Interviewer: The target is a HEAT repeat domain-containing protein from Methanomicrobiales. How does a nanobody grip a helical surface that mixes greasy side chains with charged and polar ones?

Target: MAYKWKNRTEVDEAVVVVMNSLDQGPDLSPWLVRTIKAAIADSDPEMGAYFHEEIKKHAPDAVRWFIK

Starting nanobody: QVQLVESGGGSVQAGGSLRLSCAASGNISNIAIMGWFRQGPGKEREGVASIWVRSGNTYYTDSVKGRFTISQDNAKNTIYLQMNSLKPEDTAMYFCAGFDTSARSGDPDTGFHYWGRGTQVTVSS

A model of the two together, with the target as the first chain:
């Protein structure tokens, strides 16, 4: 079983987790970054694109970890 | 106000199996992720496996893929770690942890907010 997003609701939850982590401090934990990158890699491209758009909108300080 | 209690640790020969349990109690409605972390002798703590409570999605570190399975029983507010084909390098203190999206300060390394006291797993050759 791989971590991949089946729908937008799962992506929304991941974005909330990223937002909470940024509220704790300026850097995301390596564990969280690896987990989300694995989900992006394993998910349909449309879910990854949605994640990128939601991160830009709601968690811009996280862009540097996920968007090249 | 959240308690995590691990059980199921012990000593086993290489190739053996163990099943860890972590029971959660208290105000757990905003826990998004439950996970297992481990710290071996002289090593940094590392993530082993995690489960996203609502979706059931799981993540594993590479060294345990195919050997370990994380699962949950929502009726009991419990997660499990089934550990098969155990190796001496799996020897560690295993910690259950929870990530609460409504909480603020978590662990500086991981961001997880709630931690159990840990259960020892020892694998001998």
């Amino acid at each position: 079983m791989a971590y991949k997003w089946k729908n937008r609701t799962e992506v929304d939850e991941a974005v909330v987790v990223v937002m909470n982590s940024l509220d704790q401090g300026p850097d995301l934990s390596p564990w969280l970054v690896r987990t989300i990158k694995a989900a992006i890699a394993d998910s349909d491209p449309e879910m990854g694109a949605y994640f990128h758009e939601e991160i830009k909108k709601h968690a811009p300080d996280a862009v540097r970890w996920f968007i090249k | 106000q959240v308690q995590l209690v691990e059980s199921g640790g012990g000593s086993v020969q290489a190739g053996g199996s163990l099943r860890l349990s972590c029971a959660a109690s208290g105000n757990i409605s905003n826990i998004a992720i439950m996970g297992w972390f481990r710290q071996g002798p002289g090593k940094e703590r590392e993530g082993v496996a995690s489960i996203w409570v609502r979706s059931g999605n799981t993540y594993y570190t590479d060294s345990v893929k195919g050997r370990f399975t994380i699962s949950q029983d929502n009726a009991k507010n419990t997660i499990y770690l089934q550990m098969n084909s155990l190796k001496p390098e799996d020897t560690a203190m295993y910690f259950c942890a929870g990530f609460d999206t409504s909480a603020r300060s978590g662990d500086p390394d991981t961001g997880f907010h709630y931690w159990g006291r840990g259960t020892q797993v020892t694998v001998s050759s």

Designer: It has to cover the greasy parts without burying polar groups unpartnered. All structures and binding effects here are computed, and none has been tested experimentally. Numbering is sequential along each chain, not by an antibody scheme.

Interviewer: Take the nanobody mutations Ile33→Phe/Phe99→Leu/Asp107→Lys/Phe112→Leu. The original residues meet target Val17, Asn20 and Trp31, with Asp107 grazing Gln24. Is recognition compromised?

Designer: Yes, recognition is predicted to suffer, and no reliable pose emerges. Hydrophobic packing may be disturbed, but no single mutation can be blamed.

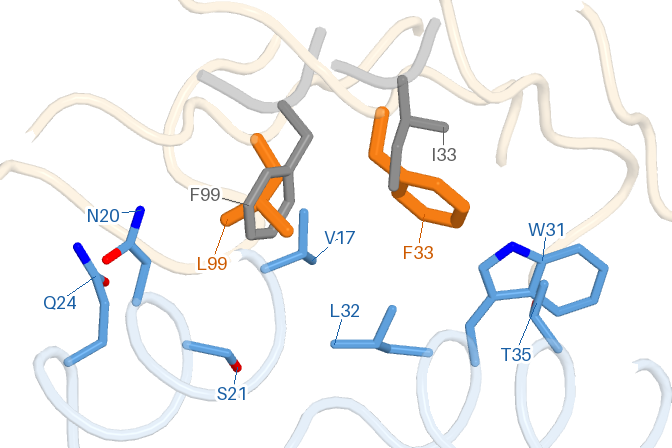
Phe99→Leu and Ile33→Phe near target Val17, Asn20 and Trp31, with old side chains gray, new ones orange and target residues blue. Only one of the repeated predictions is pictured each time, with dashes for its possible hydrogen bonds; the text goes by what most predictions agree on, which may be fewer bonds.

Interviewer: In Ser55→Ala/Phe99→Met/Ser105→Thr/Phe112→Leu, the serines touch target Glu10 and, faintly, Gln24; the phenylalanines cover Val17, Asn20 and Trp31. Is affinity gained or lost?

Designer: Likely lost. Met99 keeps target Val17 but drops Asn20, and contacts shift around binder Trp52. Losing the aromatic rings may loosen the fit.

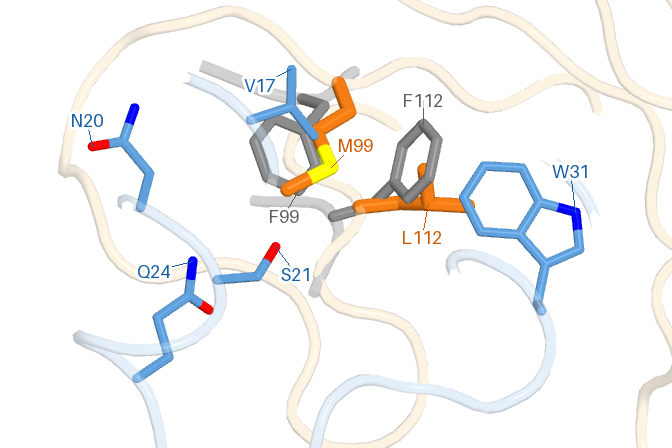
Phe99→Met and Phe112→Leu near target Val17, Asn20 and Trp31.

Interviewer: Phe112, in CDR3, rests against target Trp31. Does Phe112→Glu make the binder stickier?

Designer: No, far less sticky by prediction, with no dependable pose. A carboxylate probably pays heavily to shed water beside that ring.

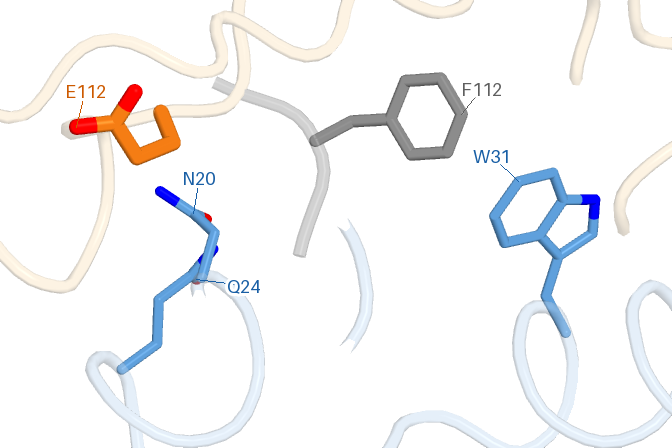
Phe112→Glu, overlaid on the earlier pose, near target Trp31.

Interviewer: Would Phe99→Leu alone hurt the grip? The ring lies against target Val17 and Asn20.

Designer: Yes, predicted binding weakens sharply, and the placement becomes uncertain. In these surroundings, leucine may leave space unfilled.

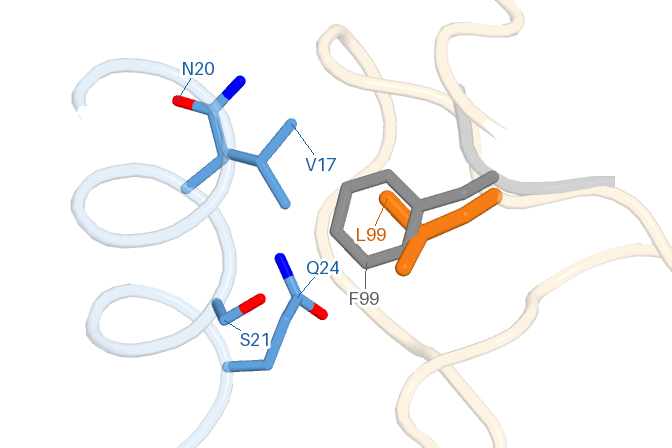
Phe99→Leu near target Val17 and Asn20.

Interviewer: Ala103's backbone hydrogen-bonds to target Asn20. Does Ala103→Leu compromise recognition?

Designer: Yes, modeled recognition declines, without a trustworthy pose. Leucine could make the same backbone bond, so the contacts don't explain it.

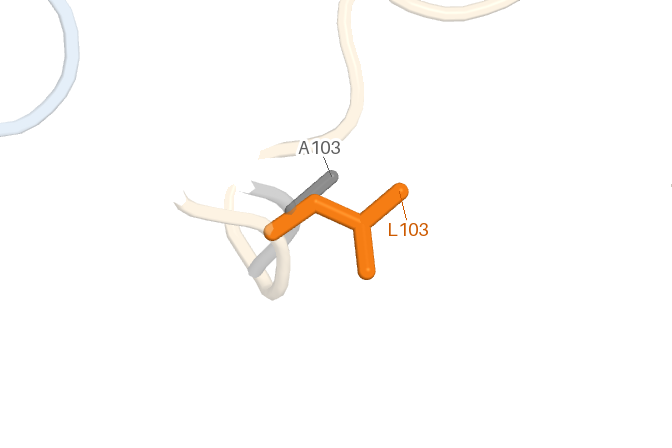
Ala103→Leu, with no target residue close enough to draw.

Interviewer: Ser50, in CDR2, sits against target Trp31. Is Ser50→Lys likely to gain or lose affinity?

Designer: Likely to lose a great deal, and no pose is convincing. A long, charged chain probably cannot fit where serine does.

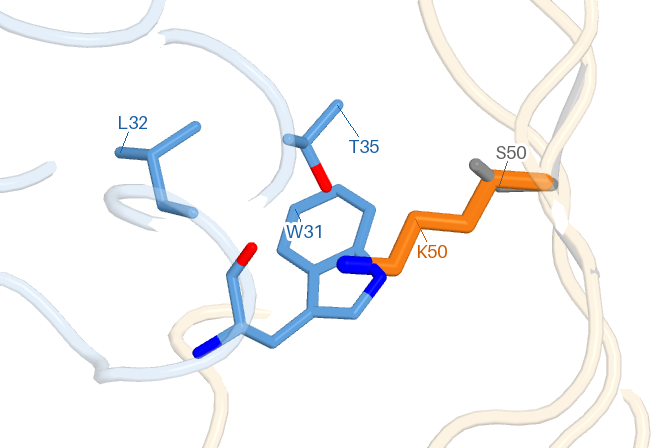
Ser50→Lys, overlaid on the earlier pose, near target Trp31, Leu32 and Thr35.

Interviewer: Consider Ala32→Ser/Phe99→Tyr/Thr101→Ile/Asp107→Ser. Positions 99 and 101 contact target Val16, Val17 and Asn20; the others brush Glu13, Val17 and Gln24. Is it stickier?

Designer: No, less sticky in the model, with no secure pose. Burying the tyrosine hydroxyl could be costly, but that effect isn't isolated.

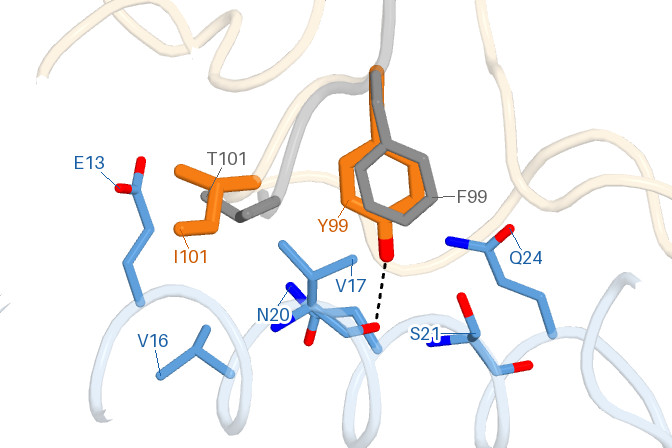
Phe99→Tyr and Thr101→Ile near target Val16, Val17 and Asn20.

Interviewer: Trp52 spans target Tyr3, Glu13, Ala14 and Val17. Would Trp52→Lys hurt the grip?

Designer: Yes, the expected loss is large, and no reliable pose remains. Even with a glutamate nearby, lysine apparently cannot replace the broad indole surface.

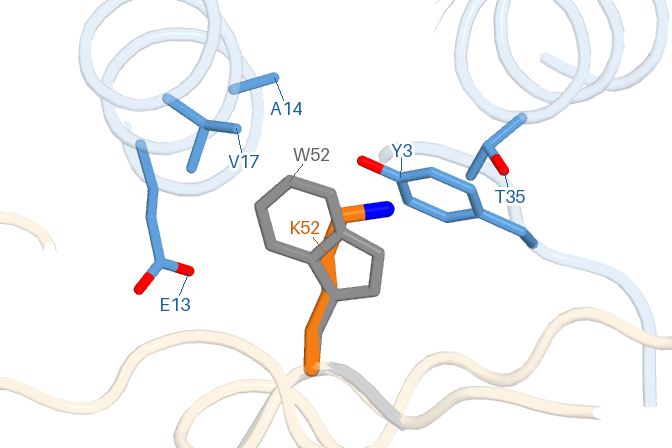
Trp52→Lys, overlaid on the earlier pose, near target Tyr3, Glu13, Ala14 and Val17.

Interviewer: What about Ser55→Trp/Thr101→Ile/Ala103→Leu/Gly111→Phe? Ser55 touches target Glu10, Thr101 touches Val16, and the CDR3 backbones bond to Asn20 and Gln24. Is recognition compromised?

Designer: Yes, severely, the prediction says, leaving the pose unresolved. The combined bulk may crowd the interface, and Ala103→Leu is already unfavorable alone.

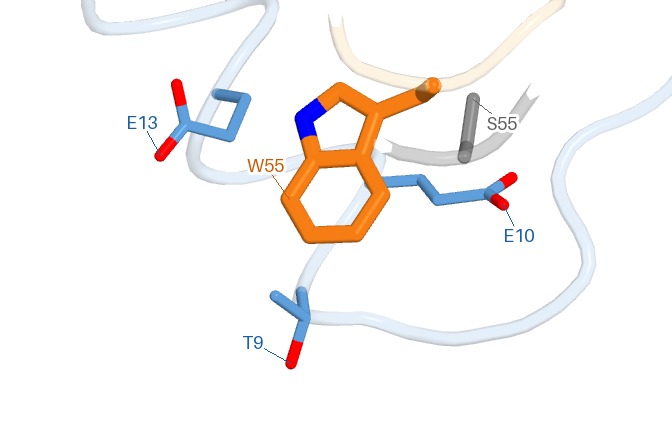
Ser55→Trp near target Thr9, Glu10 and Glu13.

Interviewer: Tyr59 leans on target Thr35 and Ala38. Does Tyr59→Met gain or lose affinity?

Designer: It likely gains, and becomes the current lead. Met59 keeps those contacts and adds target Trp31 and Arg34, while binder Ser50 gains hydrogen bonds to Trp31 and Thr35. Some contacts near the target's N-terminus go. A flexible chain may settle better against this helix.

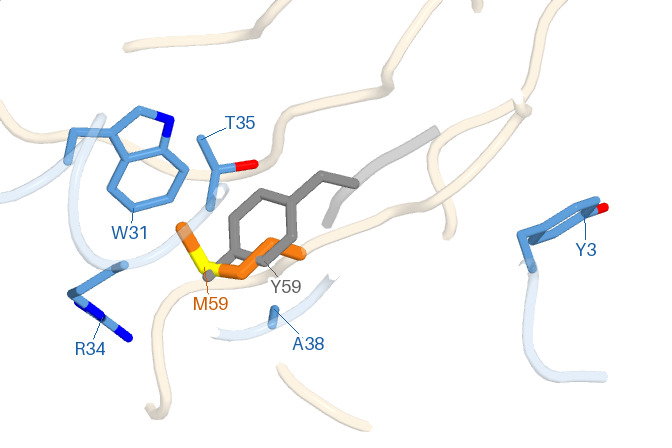
Tyr59→Met near target Trp31, Arg34, Thr35 and Ala38.

Interviewer: On that lead, consider Asn57→Ser/Phe99→Leu/Thr101→Arg/Gly111→Phe. Asn57 contacts target Tyr3, Ala39 and Asp42; Phe99 meets Val17, Asn20 and Leu32; Thr101 meets Val16, Val17 and Asn20; Gly111 bonds to Gln24. Is it stickier?

Designer: Yes, it is predicted to be stickier, and all these mutations carry forward. Ser57 touches target Lys4 and Ala39, Leu99 keeps Val17, Arg101 forms a salt bridge with Glu13, and Phe111 covers Asn20, Ser21 and Gln24. Phe99→Leu is harmful alone in the starting design, so the new ring may compensate, though credit belongs to the set.

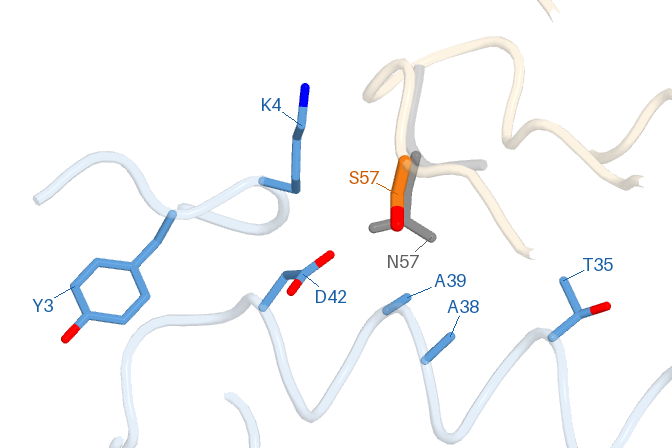
Asn57→Ser near target Tyr3, Lys4, Ala39 and Asp42.

Interviewer: Met59 now contacts target Trp31, Arg34, Thr35 and Ala38. Would Met59→Tyr hurt the grip?

Designer: Yes, computed binding weakens greatly. Tyrosine keeps those neighbors and even hydrogen-bonds to Arg34, but binder Ser50 loses its bond to target Trp31, and Phe111 leaves Asn20. The rigid ring may displace the surrounding interface.

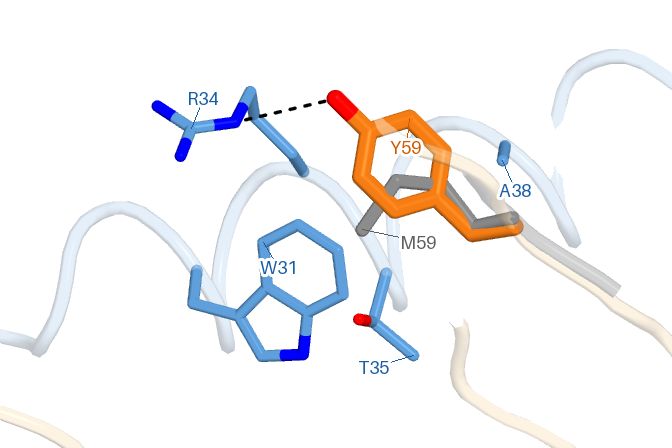
Met59→Tyr near target Trp31, Arg34, Thr35 and Ala38.

Interviewer: Thr110 only skims target Ser29 and Leu32. Does Thr110→Glu compromise recognition?

Designer: Yes, predicted recognition falls steeply, with no credible pose. Such light contacts explain little; the charge might unsettle the loop.

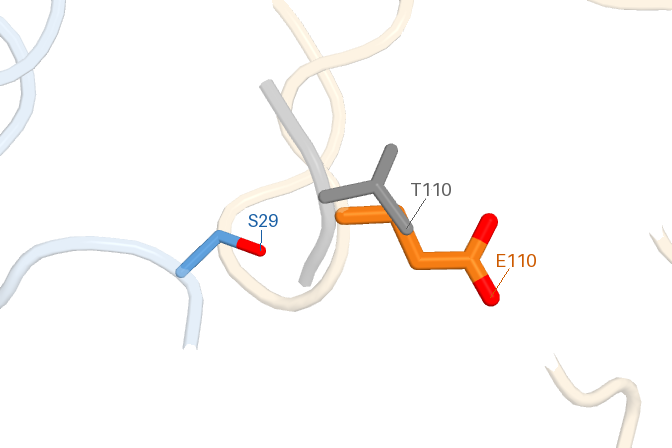
Thr110→Glu near target Ser29.

Interviewer: Ser105 grazes target Gln24. Is Ser105→Tyr likely to gain or lose affinity?

Designer: Likely to gain, so it joins the current lead. Tyrosine also just grazes Gln24. Elsewhere, binder Trp52 reaches target Ala39 and Ser57 bonds to Asp42, while their contacts with Trp5 and Lys4 disappear. Any benefit seems indirect.

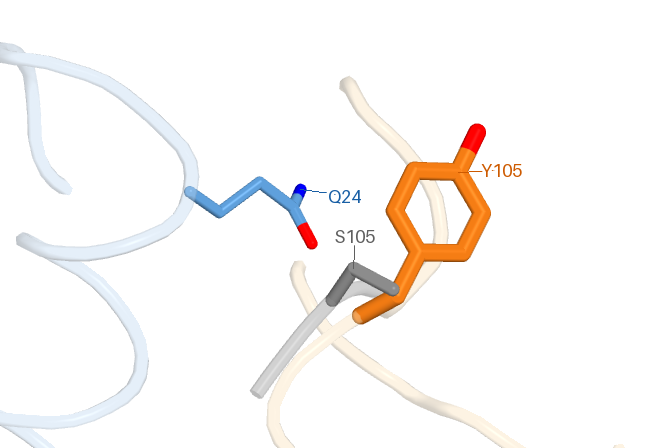
Ser105→Tyr near target Gln24.

Interviewer: Take Ala32→Pro/Ser57→Asn/Met59→Tyr/Asp109→Gly. In order, the originals contact target Glu13, Ala39 and Asp42, the Trp31 helix, and Ser29. Is it stickier?

Designer: No, it is modeled as much less sticky, with no settled pose. Tyr59 is a suspect from the earlier comparison, and proline and glycine could alter loop shapes.

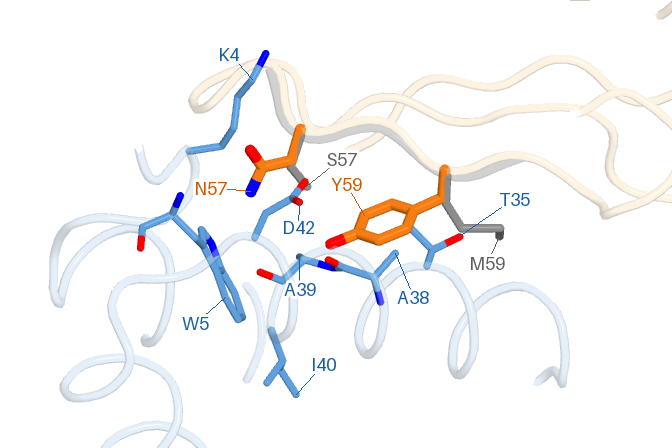
Met59→Tyr and Ser57→Asn, overlaid on the earlier pose, near target Thr35, Ala38, Ala39 and Asp42.

Interviewer: Thr58 lightly touches target Ala38 and Asp42. Would Thr58→Ile hurt the grip?

Designer: Yes, binding is expected to weaken. Isoleucine only brushes Ala38, binder Ser57 loses its bond to target Asp42, and Trp52 leaves Glu13. CDR2 may shift slightly.

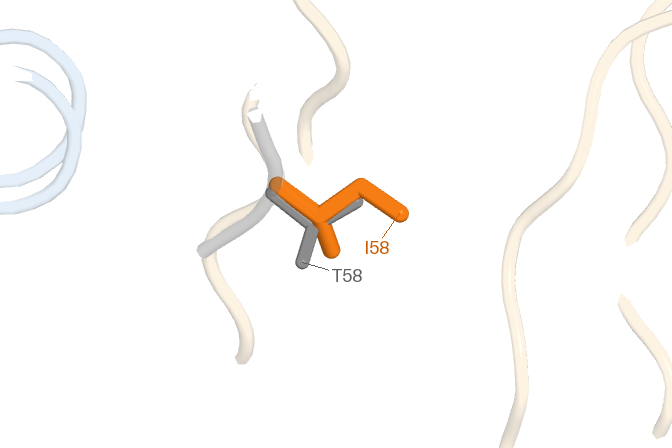
Thr58→Ile, with no target residue close enough to draw.

Interviewer: Phe111 covers target Asn20, Ser21 and Gln24. Does Phe111→Thr compromise recognition?

Designer: Yes, predicted recognition drops markedly. Threonine keeps only Ser21, and binder Ser57 again loses its bond to target Asp42. The ring's breadth appears to matter here.

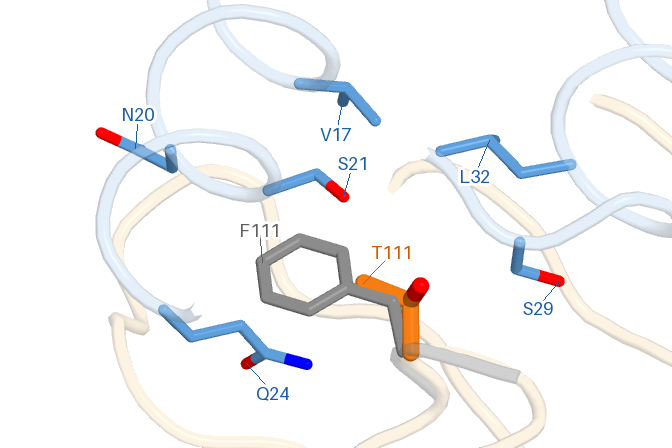
Phe111→Thr near target Asn20, Ser21 and Gln24.

Interviewer: Which candidate comes out best overall?

Designer: The one carrying Asn57→Ser/Tyr59→Met/Phe99→Leu/Thr101→Arg/Ser105→Tyr/Gly111→Phe. It is predicted to bind far better than the start, with a confidently modeled interface.

Its sequence: QVQLVESGGGSVQAGGSLRLSCAASGNISNIAIMGWFRQGPGKEREGVASIWVRSGSTMYTDSVKGRFTISQDNAKNTIYLQMNSLKPEDTAMYFCAGLDRSARYGDPDTFFHYWGRGTQVTVSS

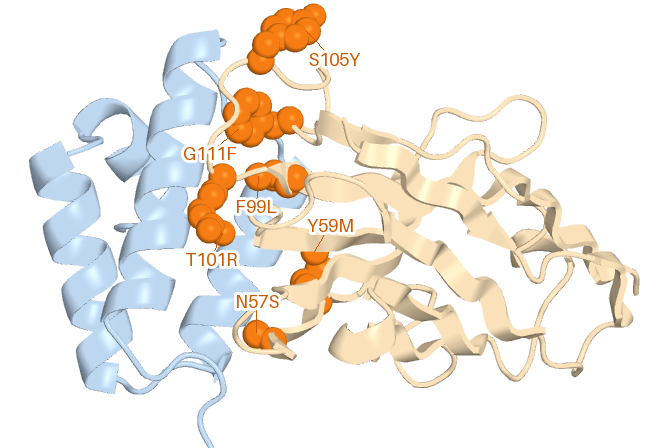
The final complex, with the target pale blue, the binder pale orange and side chains that differ from the start as orange spheres.

Interviewer: So what does this target want from a binder?

Designer: The predictions favor a largely nonpolar center: binder Phe37, Phe112 and flexible Met59 around target Trp31, with small Ser50 hydrogen-bonding to Trp31 and Thr35. They favor broad rings at binder positions 52 and 111, the first between target Ala14 and Ile36, the second over Asn20, Ser21 and Gln24. Leu99 is tolerated against target Val17, but only in combination with other mutations.

Around that center, the favored design pairs binder Arg54 and Arg101 with target Glu13, Arg104 with Asp23, Asp62 with Arg34, and Ser57 with Asp42, though these pairings aren't individually tested. Tyr105 seems to help indirectly.

The models disfavor lysine at binder positions 50 and 52, glutamate at 110 and 112, tyrosine at 59, isoleucine at 58, leucine at 103, and shrinking Phe111 to threonine.